# Shaping a nanobody against YgiN

Our target is the quinol monooxygenase YgiN from Actinomycetota.

Target sequence: MYAVLGVWEMDPARDEAQQSALEGIVAGVSQLPGLVKGYWSDYEDPGRSHTFIVFSDRDAAVAFADNVRGNAENQTRSGVRNISLDIVAVKATT

Starting nanobody, numbered sequentially along the chain: QVQLQESGGGLVQAGGSLRLSCAASGRTFSRLNIGWFRQAPGKEREFVTAIDALAIFTNYADSVKGRFTISRDNAKNTAYLQMNSLKPEDTAVYYCAGIGYRDGGNGKKKYYWGQGTQVTVSS

Backbone model:
């Protein structure tokens, strides 16, 4: 299994709209090929979040990461910015 | 309530380009996933592309991948479809769809459809 780790900067002035959008984002990710599980988390710092999205294989994780990277301008216009996006091999789970 | 209005359709020669717009009124656009669908005469409406409310990722039908690009601008309450390298088989009525999850649907997804714009690609 491979995961995509994202750290995101969210616009605090748009926080309500961004939180209300989360259900649709979760639904869209849930339909992606090779999805295993996703975690959407907030840091204690307002306007900063973390995503950990697990895929069955590396090609699925790479395809998702490339897709996300290709949307940087759209993300800026939507009030979010990707701080980092990493692909990692999942070595163990419980 | 939300109303969606498509614009930018028309007649274009094969190999040409068009840009469609989908303008929203009456509701917060930034809460909606946005999709483009199309329907050719005698065929069922088919998925073309979608972008989530925060533009985290996009989806494209295989038939348009590499040629079409969806984008959105939440400050302008508008989504766009850039269509390049158009082919006669792209001829259809193109529909913008808003997809909401929190606007009174009891957690269920709700579709808001535009009226459509005709795109005709001549050989």
């Amino acid at each position: 299994m491979y995961a995509v780790l994202g750290v995101w900067e969210m616009d605090p002035a748009r926080d309500e709209a961004q939180q209300s959008a989360l259900e649709g984002i979760v639904a869209g990710v849930s339909q992606l090929p090779g999805l295993v599980k996703g975690y959407w988390s907030d840091y204690e710092d307002p306007g900063r979040s973390h995503t950990f999205i697990v895929f069955s294989d590396r090609d699925a994780a790479v395809a998702f990461a490339d897709n996300v990277r290709g949307n940087a301008e759209n993300q800026t216009r939507s009030g979010v910015r990707n701080i980092s996006l990493d692909i990692v091999a999942v070595k163990a789970t419980t | 309530q939300v109303q969606l209005q498509e614009s930018g359709g028309g007649l274009v020669q094969a190999g040409g380009s068009l840009r469609l717009s989908c303008a929203a009124s009456g509701r917060t656009f930034s809460r909606l996933n946005i999709g483009w669908f199309r329907q050719a005469p005698g065929k069922e409406r088919e998925f073309v592309t979608a972008i989530d409310a925060l533009a985290i990722f996009t989806n494209y039908a295989d038939s348009v991948k590499g040629r079409f690009t969806i984008s959105r601008d939440n400050a302008k309450n508008t989504a766009y479809l850039q269509m390049n390298s158009l082919k006669p088989e792209d001829t259809a009525v193109y529909y913008c769809a808003g997809i909401g999850y929190r606007d009174g649907g009891n957690g269920k997804k709700k579709y808001y459809w535009g009226q459509g714009t005709q795109v005709t690609v001549s050989s």

All the structures and outcomes we discuss come from computational prediction, not from measurement.

## CDR2 and its neighbors

We begin with L54Y+A55G, taking the starting nanobody as our baseline. Binder L54 rests against target Q18, A21, I25 and V80, while binder A55 touches target N74 and Q75 and hydrogen-bonds to the latter through its backbone. Under these substitutions, predicted affinity drops sharply. The variant has no reliable pose, so we cannot read its contacts. Tyrosine may crowd the leucine's site, or glycine may loosen the loop.

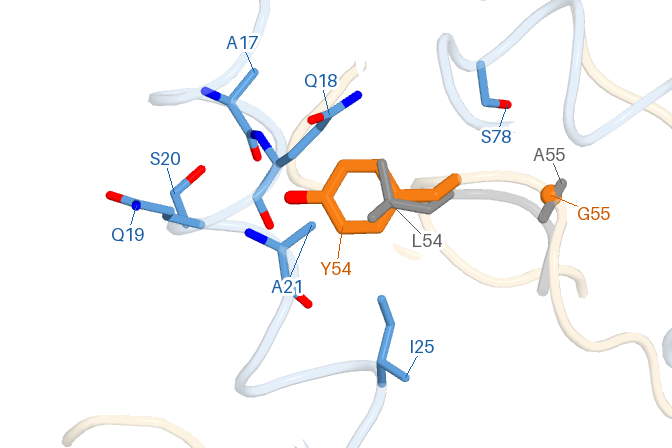
L54Y+A55G is laid onto the baseline pose, with old side chains gray, new ones orange, and target residues, including Q18, A21 and I25, blue. The close-ups each come from a single predicted structure, whose polar contacts are dashed; some don't hold up in repeat predictions, and the text doesn't count them.

Now consider R31L+I51H+F57W. Binder R31 touches target S20, binder I51 meets target N74, and binder F57 covers target G28, V29, L32 and F64. With these changes, the binder likely ranks far below the baseline. Its placement is uncertain. Tryptophan could be too large for that nonpolar patch, but any of the three might be responsible.

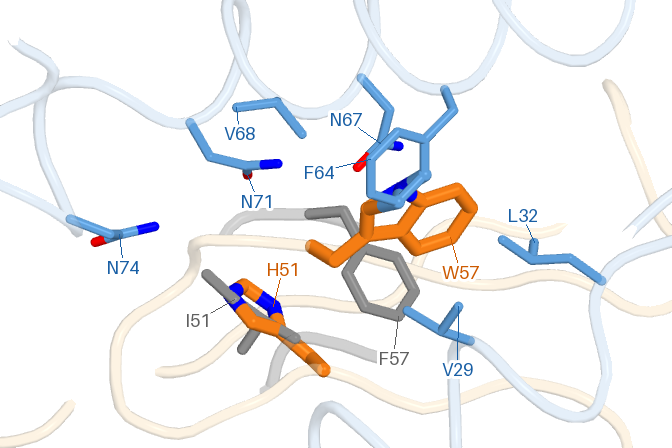
F57W and I51H appear with target V29, L32, F64 and N74.

F57L+T58F+Y101F changes the residue on that same patch, along with binder T58, which hydrogen-bonds to target N67 and N71, and binder Y101, which lies along target E23, G24 and A27. Predicted binding strength seems much lower than for the baseline, and no dependable pose emerges. One plausible cost is that phenylalanine cannot make threonine's side-chain hydrogen bonds.

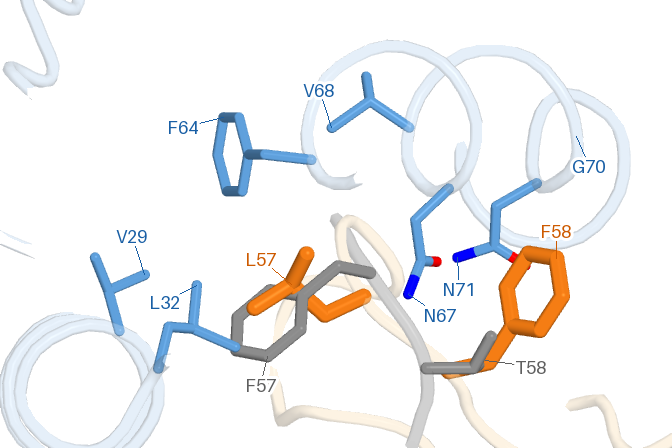
F57L and T58F are shown with target L32, F64, N67 and N71.

In L54F+Y101W+N106D, we enlarge the binder's leucine beside target I25 and its tyrosine over target G24. Binder N106 has no regular partner. Computed affinity falls steeply, again without a trustworthy pose. Keeping a side chain hydrophobic or aromatic may not be enough when its shape changes.

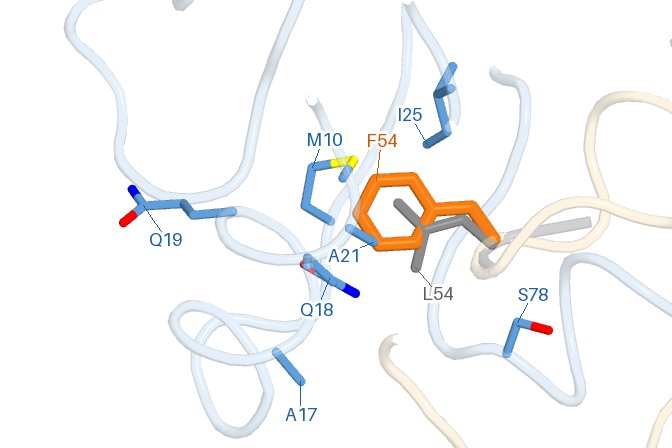
L54F is overlaid on the baseline pose near target Q18, A21 and I25.

N33G+L54H replaces that leucine again, together with binder N33, which hydrogen-bonds to the backbone of target G24. With this pair, the binder likely ranks well below the baseline. We have no credible contacts to inspect, though a polar histidine ring may be a poor match for target I25 and V80.

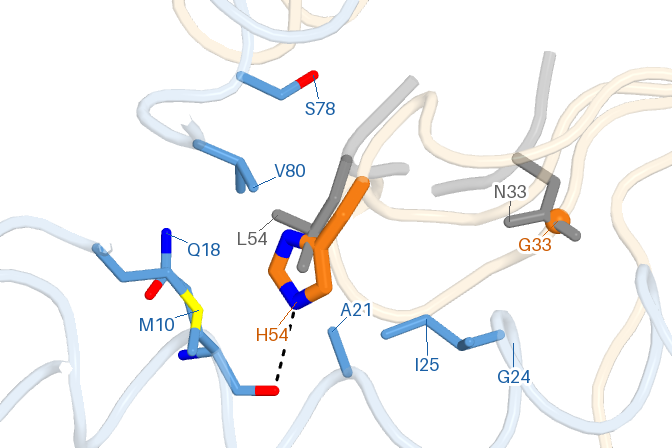
L54H and N33G appear with target A21, G24, I25 and V80.

## The F64 patch and the flanking loops

Next comes S30F+F57H+R102Q, still on the starting sequence. Binder S30 grazes target A17 and A21, binder F57 occupies the patch around target F64, and binder R102 leans on target S20. Modelled binding seems weaker than for the baseline.

Binder F30 now meets target A17, and binder Q102 only brushes target E23. Binder H57 touches target L32, F64 and N67 but leaves G28 and V29. Despite some new contacts elsewhere, binder A55 loses target Q75 and binder I56 loses target I25, so a less snug CDR2 may explain the decline.

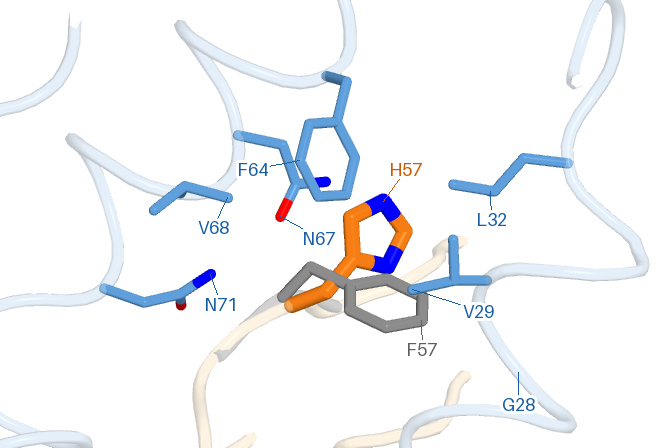
F57H is shown among target G28, V29, L32, F64 and N67.

What about S30L+T58S? It changes the same lightly engaged serine and the binder threonine that bonds to target N67 and N71. Predicted affinity holds steady, and we keep the baseline. Binder L30 contacts target A17, and binder N74 gains a hydrogen bond to target S78. Binder S58 keeps the backbone bond to target N67 and the side-chain bond to target N71, suggesting that a small hydroxyl residue can suffice.

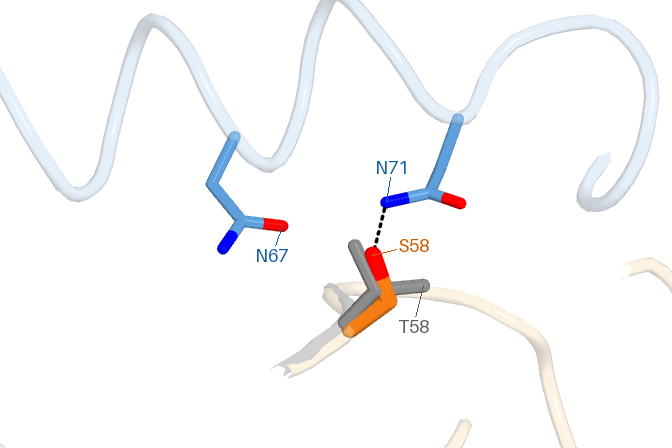
T58S appears beside target N67 and N71.

Take F57M+R102K+D103F. Binder F57 sits on the nonpolar patch, binder R102 touches target S20, and binder D103 has no consistent contact. With these substitutions, the binder likely ranks above the baseline, and we carry all three forward.

Binder M57 meets target L32, F64 and N67. In the binder's CDR3, K102 skims target E23, F103 lies against target Q19 and E23, and the G104 backbone bonds to that glutamate. Binder N33, however, gives up its bond to target G24. Removing a negative charge near the glutamate may help, as may methionine's flexibility, but we cannot separate them.

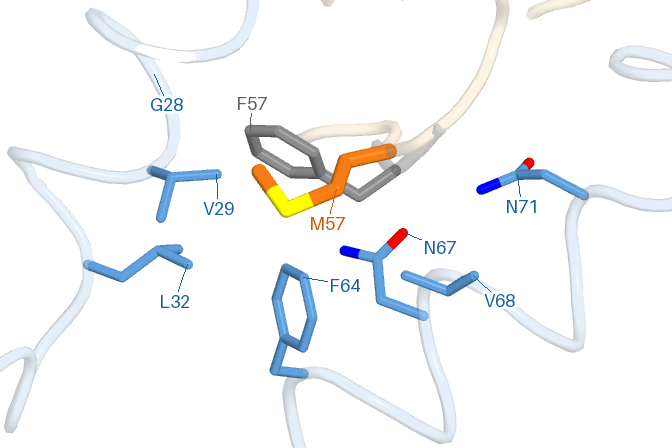
F57M is shown with target L32, F64 and N67.

From this new baseline we try M57F+G100R. Binder M57 touches target L32, F64 and N67, while binder G100 has no stable partner. Computed binding strength seems level with the baseline, so neither change stays. The restored ring regains target G28 and V29 but leaves N67, and the arginine just reaches target S20. Both effects could be small, or they could cancel.

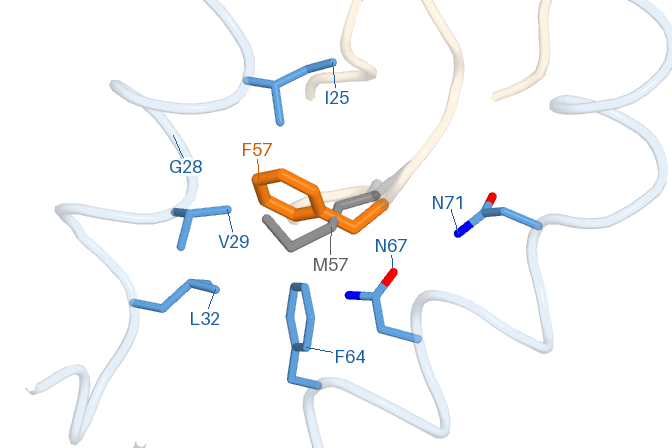
M57F appears with target G28, V29, L32 and F64.

## The W8 site and the helix around S20

In I56V+M57F+Y101G, the phenylalanine returns alongside changes to binder I56, which contacts target W8 and I25, and binder Y101, which covers target E23, G24 and A27. Under this combination, expected affinity goes down a long way.

Binder V56 keeps target W8 and makes a backbone bond to target Q75, but loses target I25. Binder F57 resumes its earlier contacts, while binder G101 hardly reaches target E23. Backbone hydrogen bonds to target E23 and R77 also disappear. The two shortened residues probably leave too much surface uncovered.

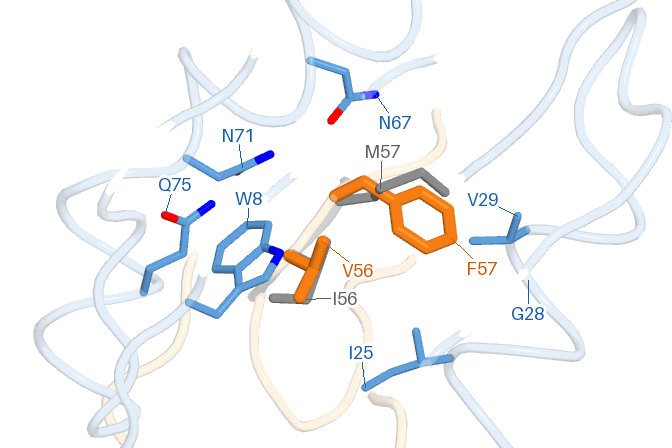
M57F and I56V are shown near target W8, I25, V29 and Q75.

Now we turn to R31G+G100R. In the baseline, binder R31 touches target E16, A17 and S20, forming a salt bridge with the glutamate, and binder G100 makes no lasting contact. With this pair, the nanobody likely ranks higher as a binder, and it becomes our baseline.

The backbones of binder G31 and Y101 both hydrogen-bond to target S20, which binder R100 only grazes, and binder M57 adds target G28. Perhaps removing the long side chain lets the loops settle closer to the helix, although neither substitution is tested alone.

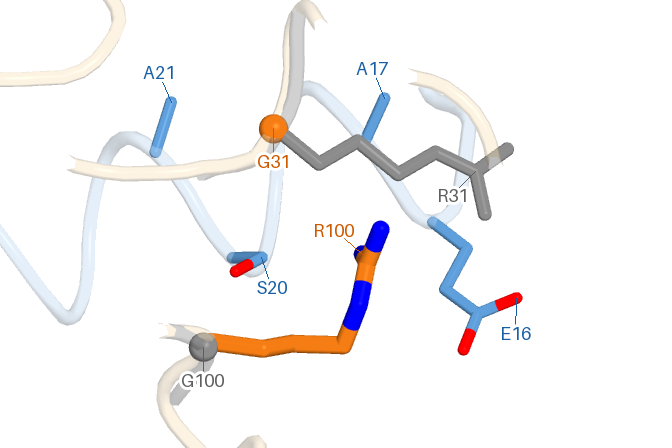
R31G+G100R appears with target E16, A17, S20 and A21.

Our next variant is I56V+Y101G+K110Y. Binder I56 touches target W8 and I25, binder Y101 lies along the helix and bonds to target S20, and binder K110 has no regular contact. Predicted binding seems far weaker than for the baseline.

The valine keeps both partners, and binder Y110 stays unengaged. Binder G101 merely brushes target E23 and G24, both backbone bonds to target S20 vanish, and binder F103 leaves target Q19. This suggests that the tyrosine at 101 also supports its neighbors.

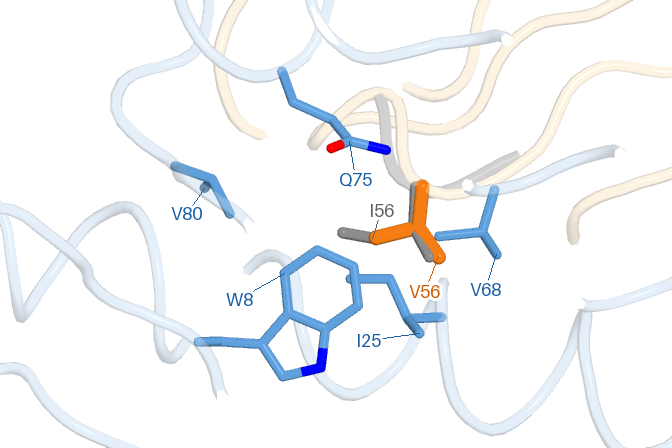
I56V is shown with target W8, I25, V68 and V80.

I56V+Y101G shortens the same residues, facing target W8 and the helix, while leaving binder K110 alone. Modelled affinity again falls sharply against the baseline, so the loss does not require K110Y. Binder V56 retains only target W8, and binder G101 has no steady partner. Binder K102 finds target A27 and Q31, while binder G104 loses its bond to target E23. CDR3 appears to rearrange, but we cannot divide the cost between the two substitutions.

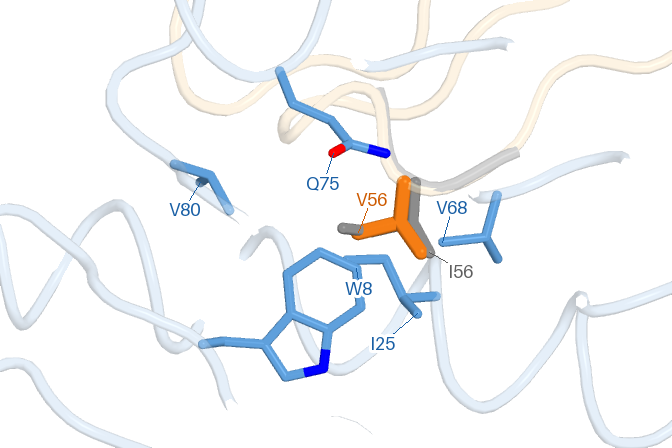
I56V appears among target W8, I25, Q75 and V80.

## Across the CDR2 face

Consider M57F+K110Y. Binder M57 now spans target G28, V29, L32, F64 and N67, and binder K110 still lacks a partner. With these changes, the binder likely ranks below the baseline. The ring keeps those contacts except target N67, and the tyrosine adds none. Binder I56 and T58 actually gain hydrogen bonds, so the contacts do not readily explain the decline.

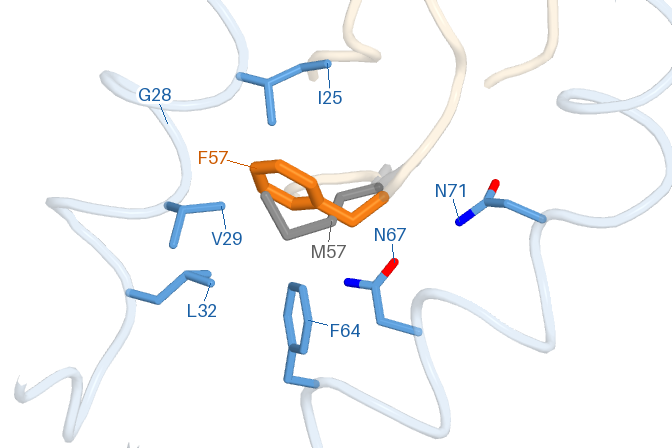
M57F is shown beside target G28, V29, L32, F64 and N67.

A53L+Y101W enlarges binder A53, which touches target A21, and binder Y101, which lies over target E23, G24 and A27. Computed binding strength seems far lower than for the baseline, with no convincing pose. Both positions face small helix residues, where a close approach may leave little spare room.

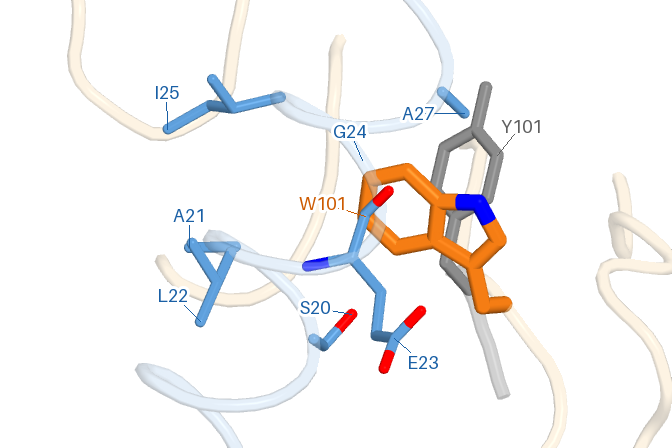
Y101W is laid onto the baseline pose beside target S20, E23, G24 and A27.

In I51F+L54F+G104S, binder I51 starts against target N74, binder L54 against target A21, I25 and V80, and binder G104 with a backbone bond to target E23. Under these substitutions, predicted affinity drops steeply, and the pose is unresolved. Every variant with a ring at binder position 54 fares badly, which suggests a site shaped for leucine, though each also carries other changes.

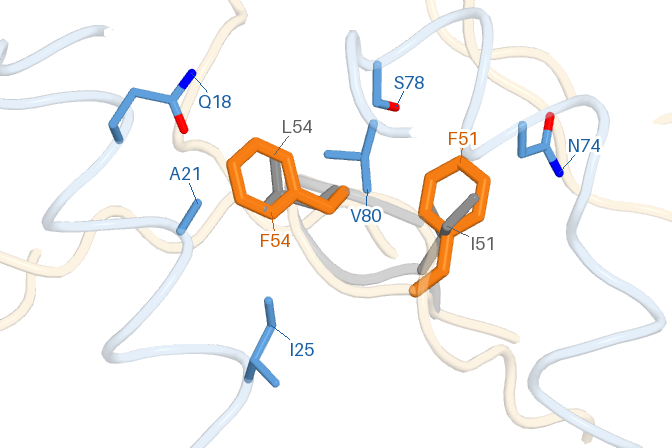
L54F and I51F appear with target A21, I25, N74 and V80.

## The whole interface

Our best design carries R31G+F57M+G100R+R102K+D103F. It is predicted to bind better than the start, and its interface is modelled with confidence.

Final sequence: QVQLQESGGGLVQAGGSLRLSCAASGRTFSGLNIGWFRQAPGKEREFVTAIDALAIMTNYADSVKGRFTISRDNAKNTAYLQMNSLKPEDTAVYYCAGIRYKFGGNGKKKYYWGQGTQVTVSS

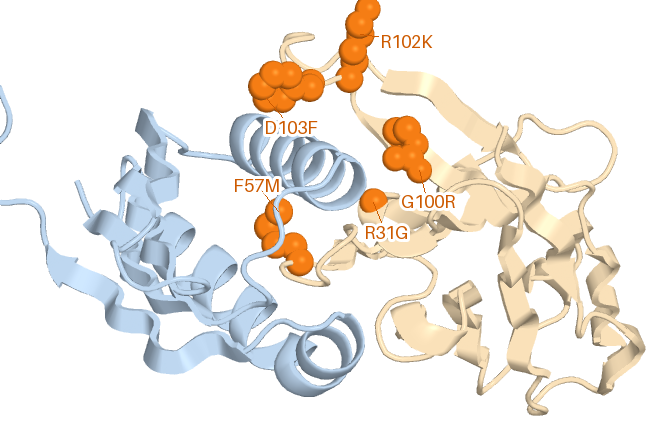
The final complex shows the target in pale blue and the binder in pale orange, with side chains that differ from the start as orange spheres.

So what does this target want? The predictions favor a closely fitted, nonpolar CDR2, with binder A53 small, L54 and I56 aliphatic against target I25, and M57 across the patch around target F64. Phenylalanine also fits at 57, though no variant restoring it improves on its baseline. Binder position 58 suits a small hydroxyl side chain facing target N71.

Along the target helix, the predictions favor the aromatic binder residues Y101 and F103, with backbone hydrogen bonds from binder G31 and Y101 to target S20 and from binder G104 to target E23. Binder R27 forms a salt bridge with target E16, and framework residues 72 to 74 engage target N74, R77 and S78, though none of these binder positions is varied.

Since the substitutions come in groups, our cautions are inferences. The predictions favor avoiding rings at binder positions 51, 54 and 58, extra bulk at 53, tryptophan at 57 or 101, and shortening I56 and Y101 together.